Substitutions in a minibinder against a Bacteroidota PIN family toxin

The target was a putative PIN family toxin from a Bacteroidota toxin-antitoxin system: MNPKKIILDTNLWISFLISEKFNQIDRLIENKEIIIVFSEELIEEFIDVVNRPKLKKYFSKKDIERVLECLDEFALLVEVKSNVKICRDKKDNFLLNLSIDSEADFLLTGDKDLLVLEKIKSTKIVTFSHFITSLA

The starting design was a 71-residue minibinder: MERESLGDFFDRLVRQFEERGTPEEIREVLFDILSDPSFDPDDKEDLAREYAHALEGDRERVARLIERSRQ

Here is the predicted structure of the unmutated complex.
Amino acid sequence: MNPKKIILDTNLWISFLISEKFNQIDRLIENKEIIIVFSEELIEEFIDVVNRPKLKKYFSKKDIERVLECLDEFALLVEVKSNVKICRDKKDNFLLNLSIDSEADFLLTGDKDLLVLEKIKSTKIVTFSHFITSLA
Amino acid sequence: MERESLGDFFDRLVRQFEERGTPEEIREVLFDILSDPSFDPDDKEDLAREYAHALEGDRERVARLIERSRQ
């Protein structure tokens, strides 16, 4: 059985750095039940956020490089070529386009503008907690 | 020689955040996130629950920020 392809929005990644949220999926990644999908644009956004002055003091450049190395080892990097413009927010449209080009099974987000769509192509748009509950 | 699991690595980063800041500095990060419209209201709720002790004096303000974010 192939792993489920999961897109995580940037705010979930920030939550993984400061709260006990990542431990809900770490075994799924290690057991190859899920694989995280990333793109260069999401990586750039993550780096921008963690370099904000109030976060930068907690995480060294070495820590951030280690996060990126882990993603390189365990995540699928996808080049986004699609350009649908369903939402007003360009960031939301980018996540939809990544979903299309990666053929992701799930896009995990709390953004109501995305959640109201329920899906795009074969990608289901759900919250993190809904996804975790659905695995039980 | 021990290889750190992915889960252990992120647990260590969370502890690092909790240990390196004064309570005031940690509260500033938390309120920046709670006030940020780009953060998921569900994540804000989870964060407020995990750090309820640090945010105890501001429970009404926290609740208002999360409710505003759900609009």

In the starting model, the binder's first helix lay along a largely hydrophobic target surface that included W13, F16, L17, I18, F22, Y58, F59, V67 and C70. Around it were the target's charged E20, K21, K54, K57, D63, R66 and E73. The binder's second and third helices added contacts, and the loop between them reached target N11 and I14. All structures and binding effects here are computational predictions that only experiments could confirm.

Each design was compared with the template, meaning the best design so far, and its substitutions were carried forward only if it became the new template.

The first design, S38->L, was predicted to bind far more weakly. Binder S38 sat in that loop, just grazing target N11, and with leucine the binder could not be placed reliably. A bulky side chain may suit the loop poorly, though so faint a contact explains little.

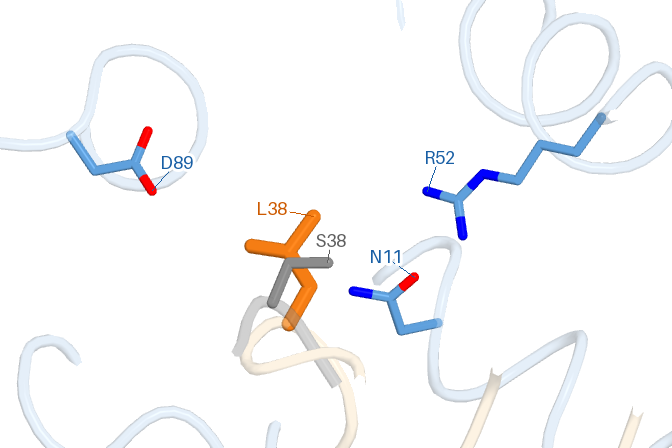
S38->L is shown near target N11, R52 and D89, with the old side chain gray, the new one orange and target residues blue. The close-ups each come from a single predicted structure, whose polar contacts are dashed; the description keeps to bonds found in a majority of the models.

Next door, F39->L was predicted to be severely damaging. The phenylalanine had rested against target N11 and I14, and no dependable complex emerged without it. Leucine is also hydrophobic, so the ring's size or flat shape probably mattered.

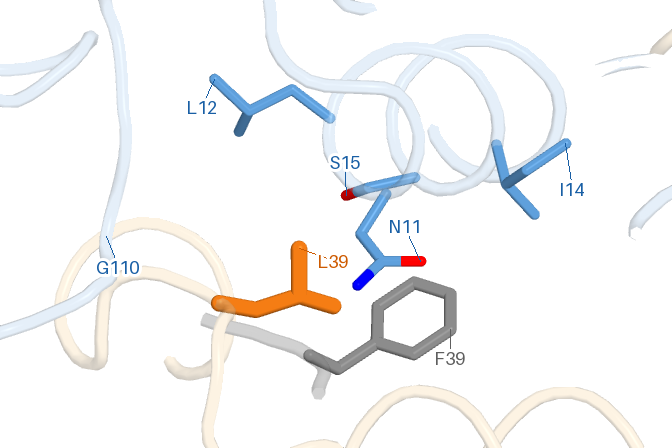
F39->L is shown with target N11, L12, I14, S15 and G110.

V14->P, in the first helix, was expected to give a stronger binder and became the template. Valine had touched target I18 and S19, while proline reached L17 and E20 as well. Target L17 also traded its contact with binder F10 for one with L13. Proline usually disrupts helices, but here its compact ring may have fitted the surface more closely.

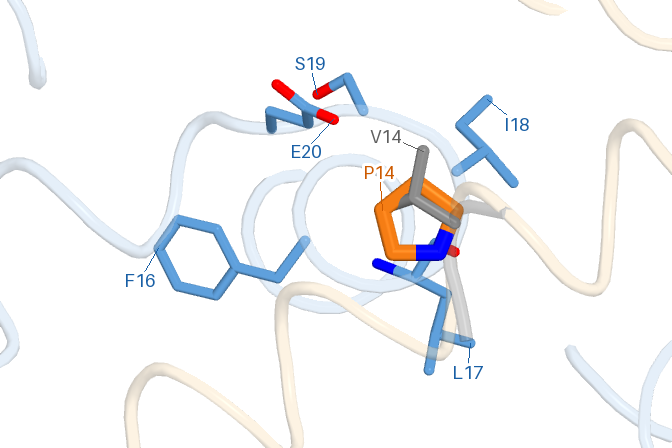
V14->P is shown beside target F16 through E20.

With L6->G, the design was far inferior by the score. Leucine, early in the first helix, had nestled against target F22, C70 and F74, whereas glycine made no lasting contact. Binder V29 and D43 also lost packing against target K54 and K21, respectively, suggesting that a hydrophobic anchor had been removed.

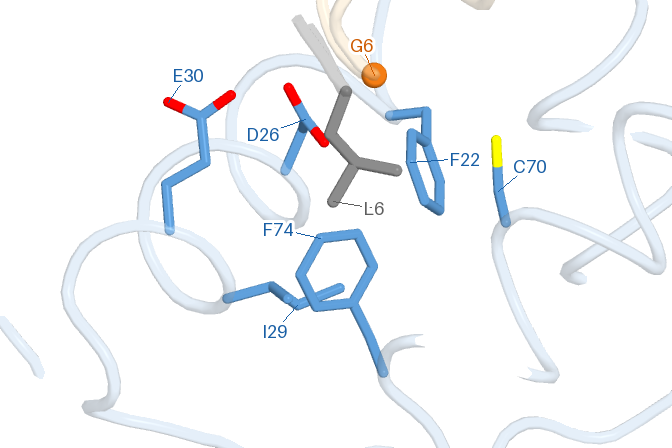
L6->G is shown among target F22, D26, I29, E30, C70 and F74.

Combining F39->L with D42->S was predicted to weaken binding greatly. Binder D42, in the third helix, had hydrogen-bonded to target S129, and F39 had covered target N11 and I14. The variant had no trustworthy placement. Since F39->L had done similar harm alone, the serine's effect remained unknown.

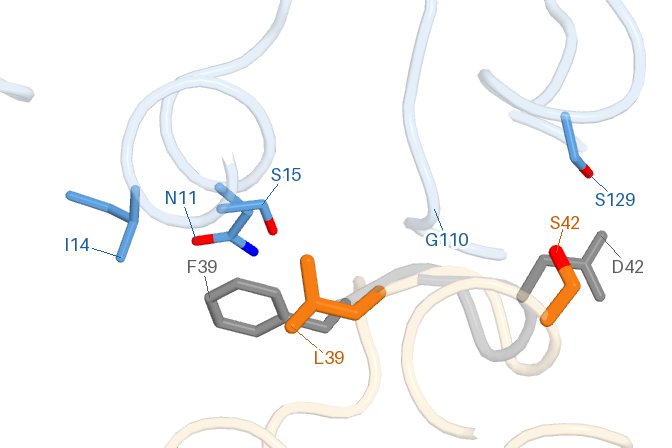
F39->L and D42->S are overlaid on the earlier pose, with target N11, I14, S15, G110 and S129.

The loop substitution D40->N was expected to make a much weaker binder. Aspartate had touched target T127. Asparagine kept that contact and added G110, while binder I33 lost target I18. The negative charge may have mattered, but these modest contact changes do not explain so large a drop.

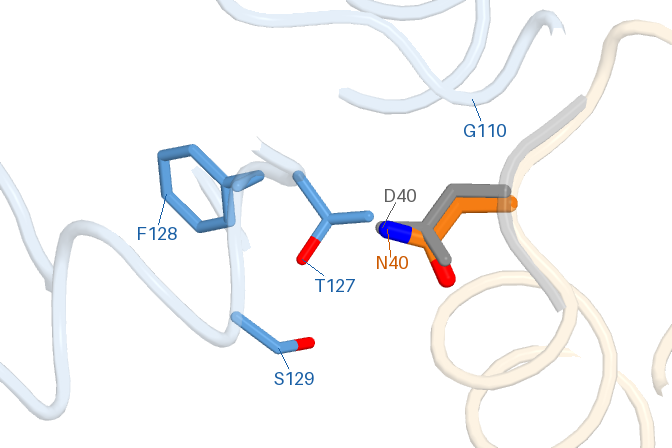
D40->N is shown with target G110, T127, F128 and S129.

R12->H, in the first helix, was predicted to be highly damaging. The arginine had no persistent target partner in the template, yet histidine left the binding arrangement uncertain. The contacts offer no explanation, although histidine's lower helix propensity is one possibility.

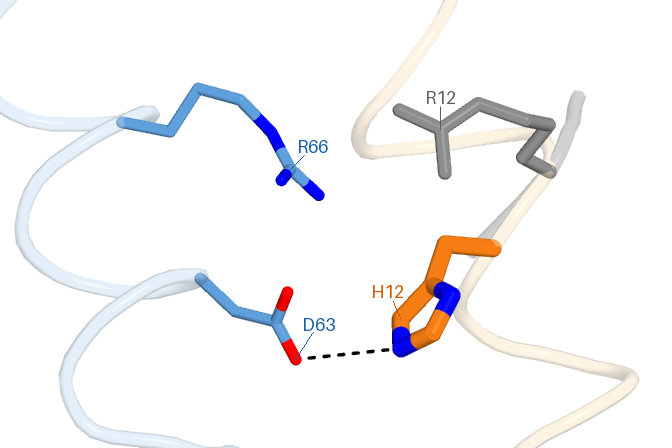
R12->H is shown near target D63 and R66.

The L6->K design was predicted to bind more weakly. Lysine kept leucine's contact with target F74 and formed a salt bridge to E73, but gave up F22 and C70. Binder F10 also shifted from target F22 toward I25 and D26. Together with the glycine result, this suggested that position 6 needed hydrophobic bulk that a salt bridge could not replace.

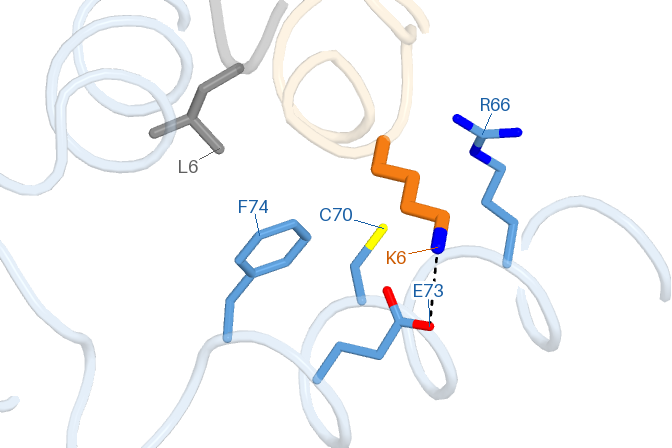
L6->K is shown with target R66, C70, E73 and F74, the old binder overlaid on the new pose.

D11->N and E50->K together were predicted to be advantageous, and both entered the template. In the third helix, binder E50 had hydrogen-bonded to the backbone of target E20, but at the price of bringing two negative charges close. Lysine formed a salt bridge with E20 and stayed against S19. In the first helix, the new asparagine turned a marginal contact with target N23 into a hydrogen bond. Binder D43 also gained a hydrogen bond to target S15, while some contacts elsewhere disappeared. Either substitution could have supplied the benefit.

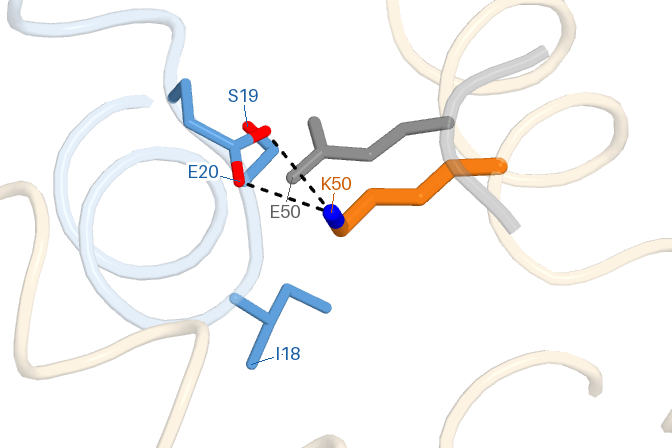
E50->K is shown beside target I18, S19 and E20.

L47->M, in the third helix, was predicted to be tolerated, with about the same score, so the template kept leucine. Both side chains lay against target I18, and methionine also reached S15, while binder P14 lost touch with target E20. Either hydrophobic residue seemed adequate.

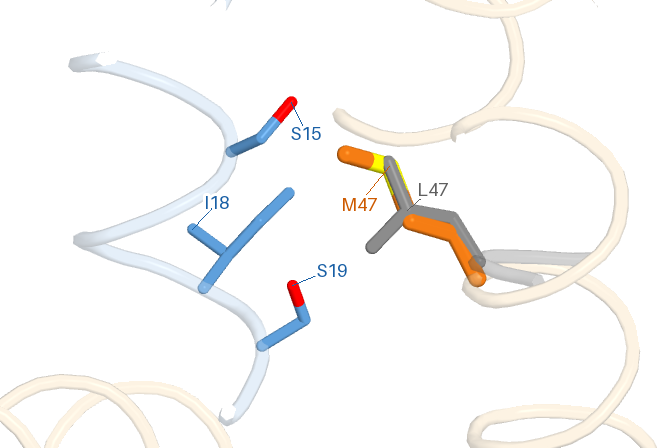
L47->M is shown with target S15, I18 and S19.

A far weaker binder was expected from F17->P. The ring had spanned target I18 and Y58, and the proline variant found no reliable position. This substitution removed a broad packing surface and may also have distorted the first helix.

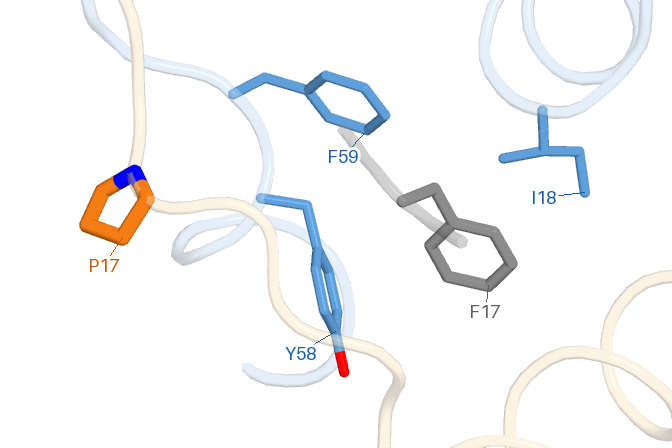
F17->P is overlaid on the earlier pose, with target I18, Y58 and F59.

The pair F39->T and Y51->L was greatly inferior by the score. It removed both the loop's ring against target N11 and I14 and the third-helix tyrosine that hydrogen-bonded to the backbone of target I18. The resulting complex was too uncertain to interpret, and the two effects could not be separated.

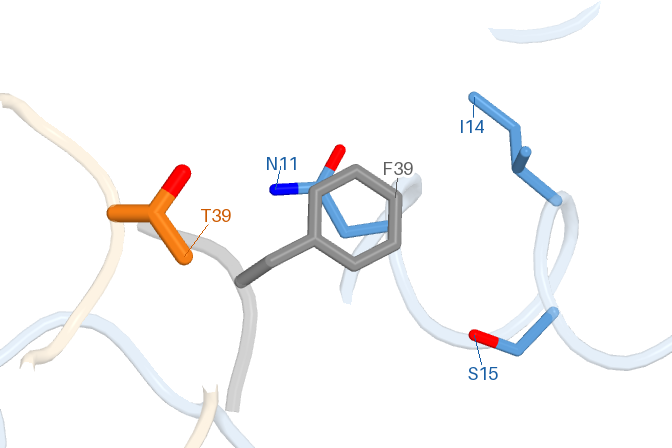
F39->T is overlaid on the earlier pose, with target N11, I14 and S15.

With P14->R, the binder was predicted to bind more weakly. Arginine retained proline's contacts with target I18, S19 and E20, and made a salt bridge to E20 and a backbone hydrogen bond with L17. However, binder L6 lost target I29 and E30, and binder F10 lost V67 while gaining F16 and L17. Proline may have seated the helix better overall, outweighing those local gains.

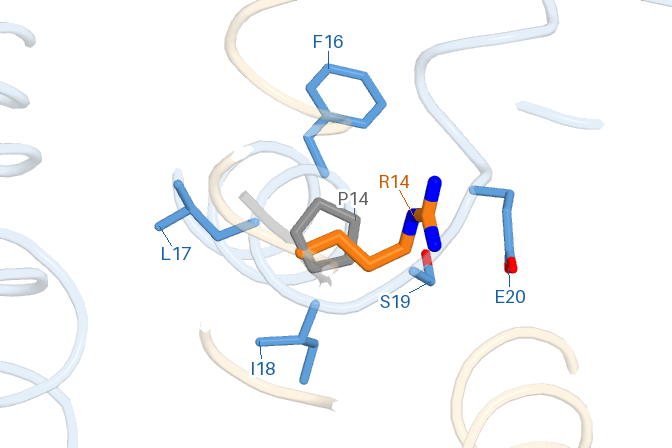
P14->R is shown beside target F16 through E20.

D40->N, tried on the newer template, was again predicted to be very damaging. Aspartate had been touching target G110 and T127, and this time asparagine gave no credible docking. The two residues are nearly the same size, so the repeated result pointed to the carboxylate's charge or hydrogen bonding.

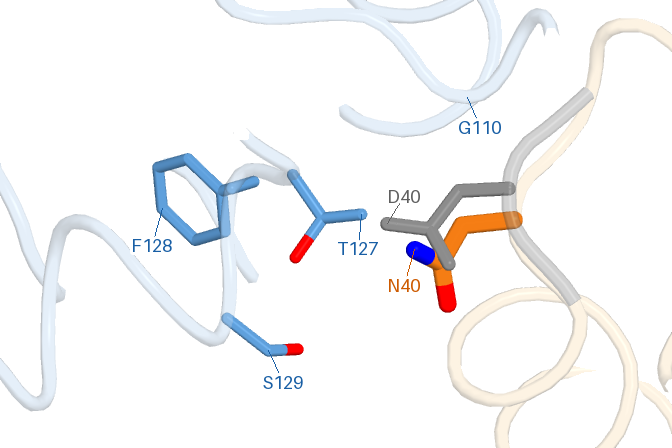
D40->N is shown near target G110 and T127 through S129.

The G21->A design was predicted to bind more tightly and became the template. In the loop after the first helix, glycine had only brushed target Y58. Alanine settled against that tyrosine, and binder E25 gained contact with it too. The added methyl group plausibly filled a small gap beside the ring.

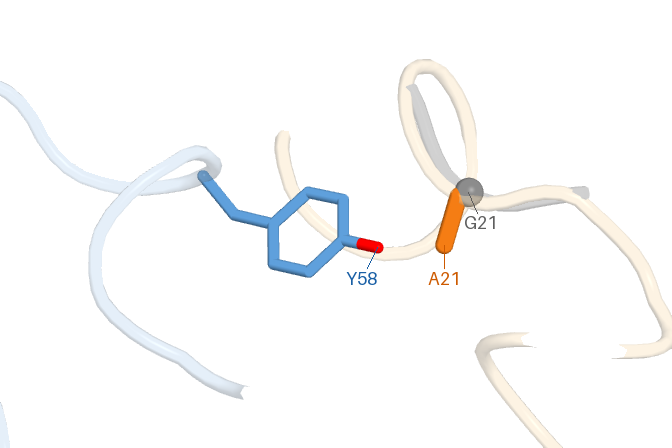
G21->A is shown with target Y58.

Y51->M was expected to yield a much weaker binder. Methionine lacks the hydroxyl with which tyrosine could bond to the backbone of target I18, and it scarcely reached that residue. Binder L6, V29 and K50 also lost contacts. The hydrogen bond, perhaps with the rigid ring behind it, apparently helped position the binder.

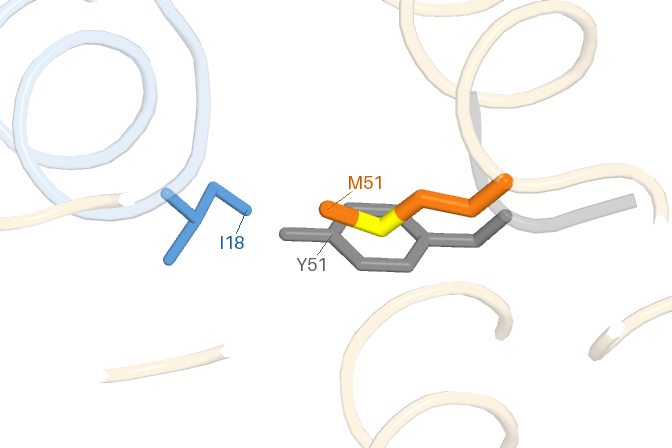
Y51->M is shown with target I18.

E4->Q with F39->Y was inferior by the score. Near the binder's N terminus, E4 had made a backbone hydrogen bond to target R66, whereas glutamine only skimmed C70. Tyrosine at 39 kept target N11 but lost I14, and contacts around binder L6 rearranged. The extra hydroxyl may have fitted poorly, but neither substitution was tested alone.

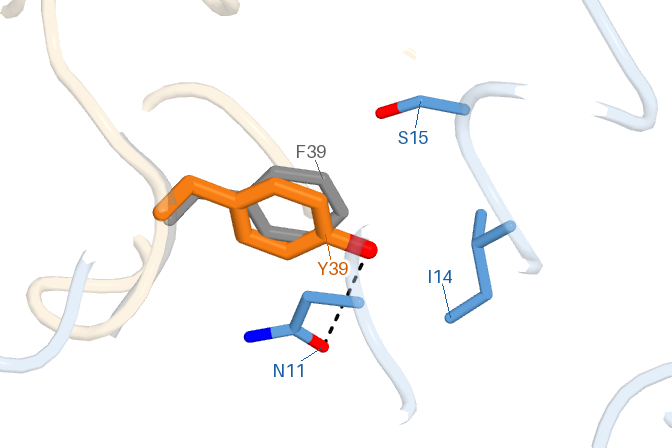
F39->Y is shown with target N11, I14 and S15.

F9->M with S38->T was predicted to bind more tightly, and both were kept. In the first helix, methionine preserved phenylalanine's contacts with target R66 and V67 and added C70. Threonine retained the hydrogen bonds that serine by then made with target N11 and the D111 backbone. Binder F10 gained target F16 and L17, and binder D40 gained G110, while L6 left target I29 and E30. A flexible methionine or a stiffer loop could have helped, but the credit belonged to the pair.

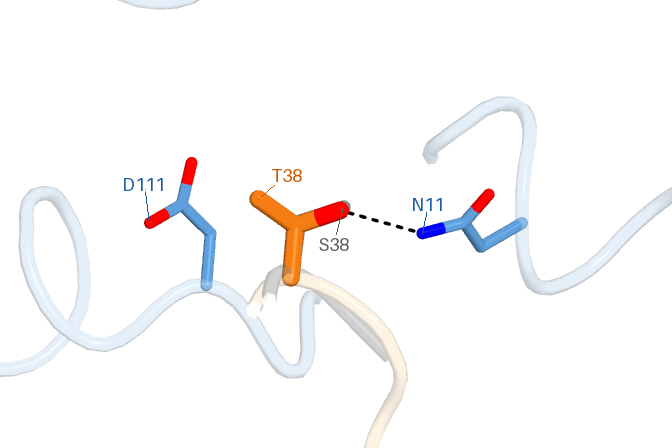
S38->T is shown with target N11 and D111.

That design was the best overall, far superior to the start by the score, and carried F9->M, D11->N, V14->P, G21->A, S38->T and E50->K: MERESLGDMFNRLPRQFEERATPEEIREVLFDILSDPTFDPDDKEDLARKYAHALEGDRERVARLIERSRQ

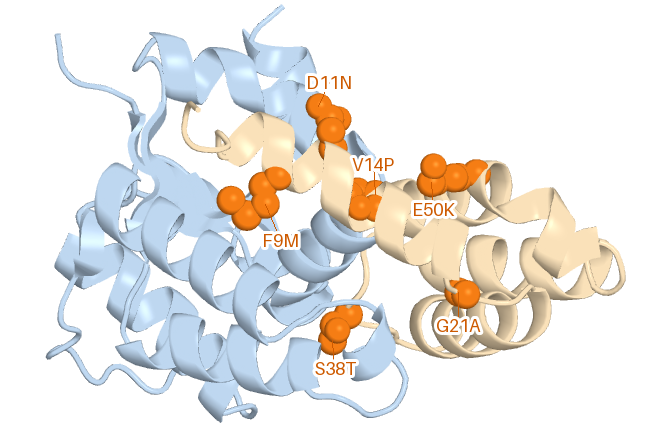
The final complex is shown with the target pale blue, the binder pale orange and the side chains that differ from the start as orange spheres.

For this target, the predictions favored a hydrophobic face on the binder's first helix, with leucine at 6, proline at 14 and phenylalanine at 17, followed by alanine at 21 against target Y58. Binder F10 and L13 shared that face but were never varied. On the other side of the interface, they favored phenylalanine at 39, aspartate at 40, a small hydroxyl-bearing residue at 38, and tyrosine at 51 to reach the target's I18 backbone. Position 47 accepted leucine or methionine. Lysine at 50, opposite target E20, was favored together with asparagine at 11, as was methionine at 9 together with threonine at 38.

The predictions argued against glycine or lysine at binder position 6, histidine at 12, arginine in place of proline at 14, proline at 17, leucine at 38, asparagine at 40, and removing the ring at 39 or 51. They favored preserving the fit along the target's hydrophobic surface over adding a salt bridge that disturbed it.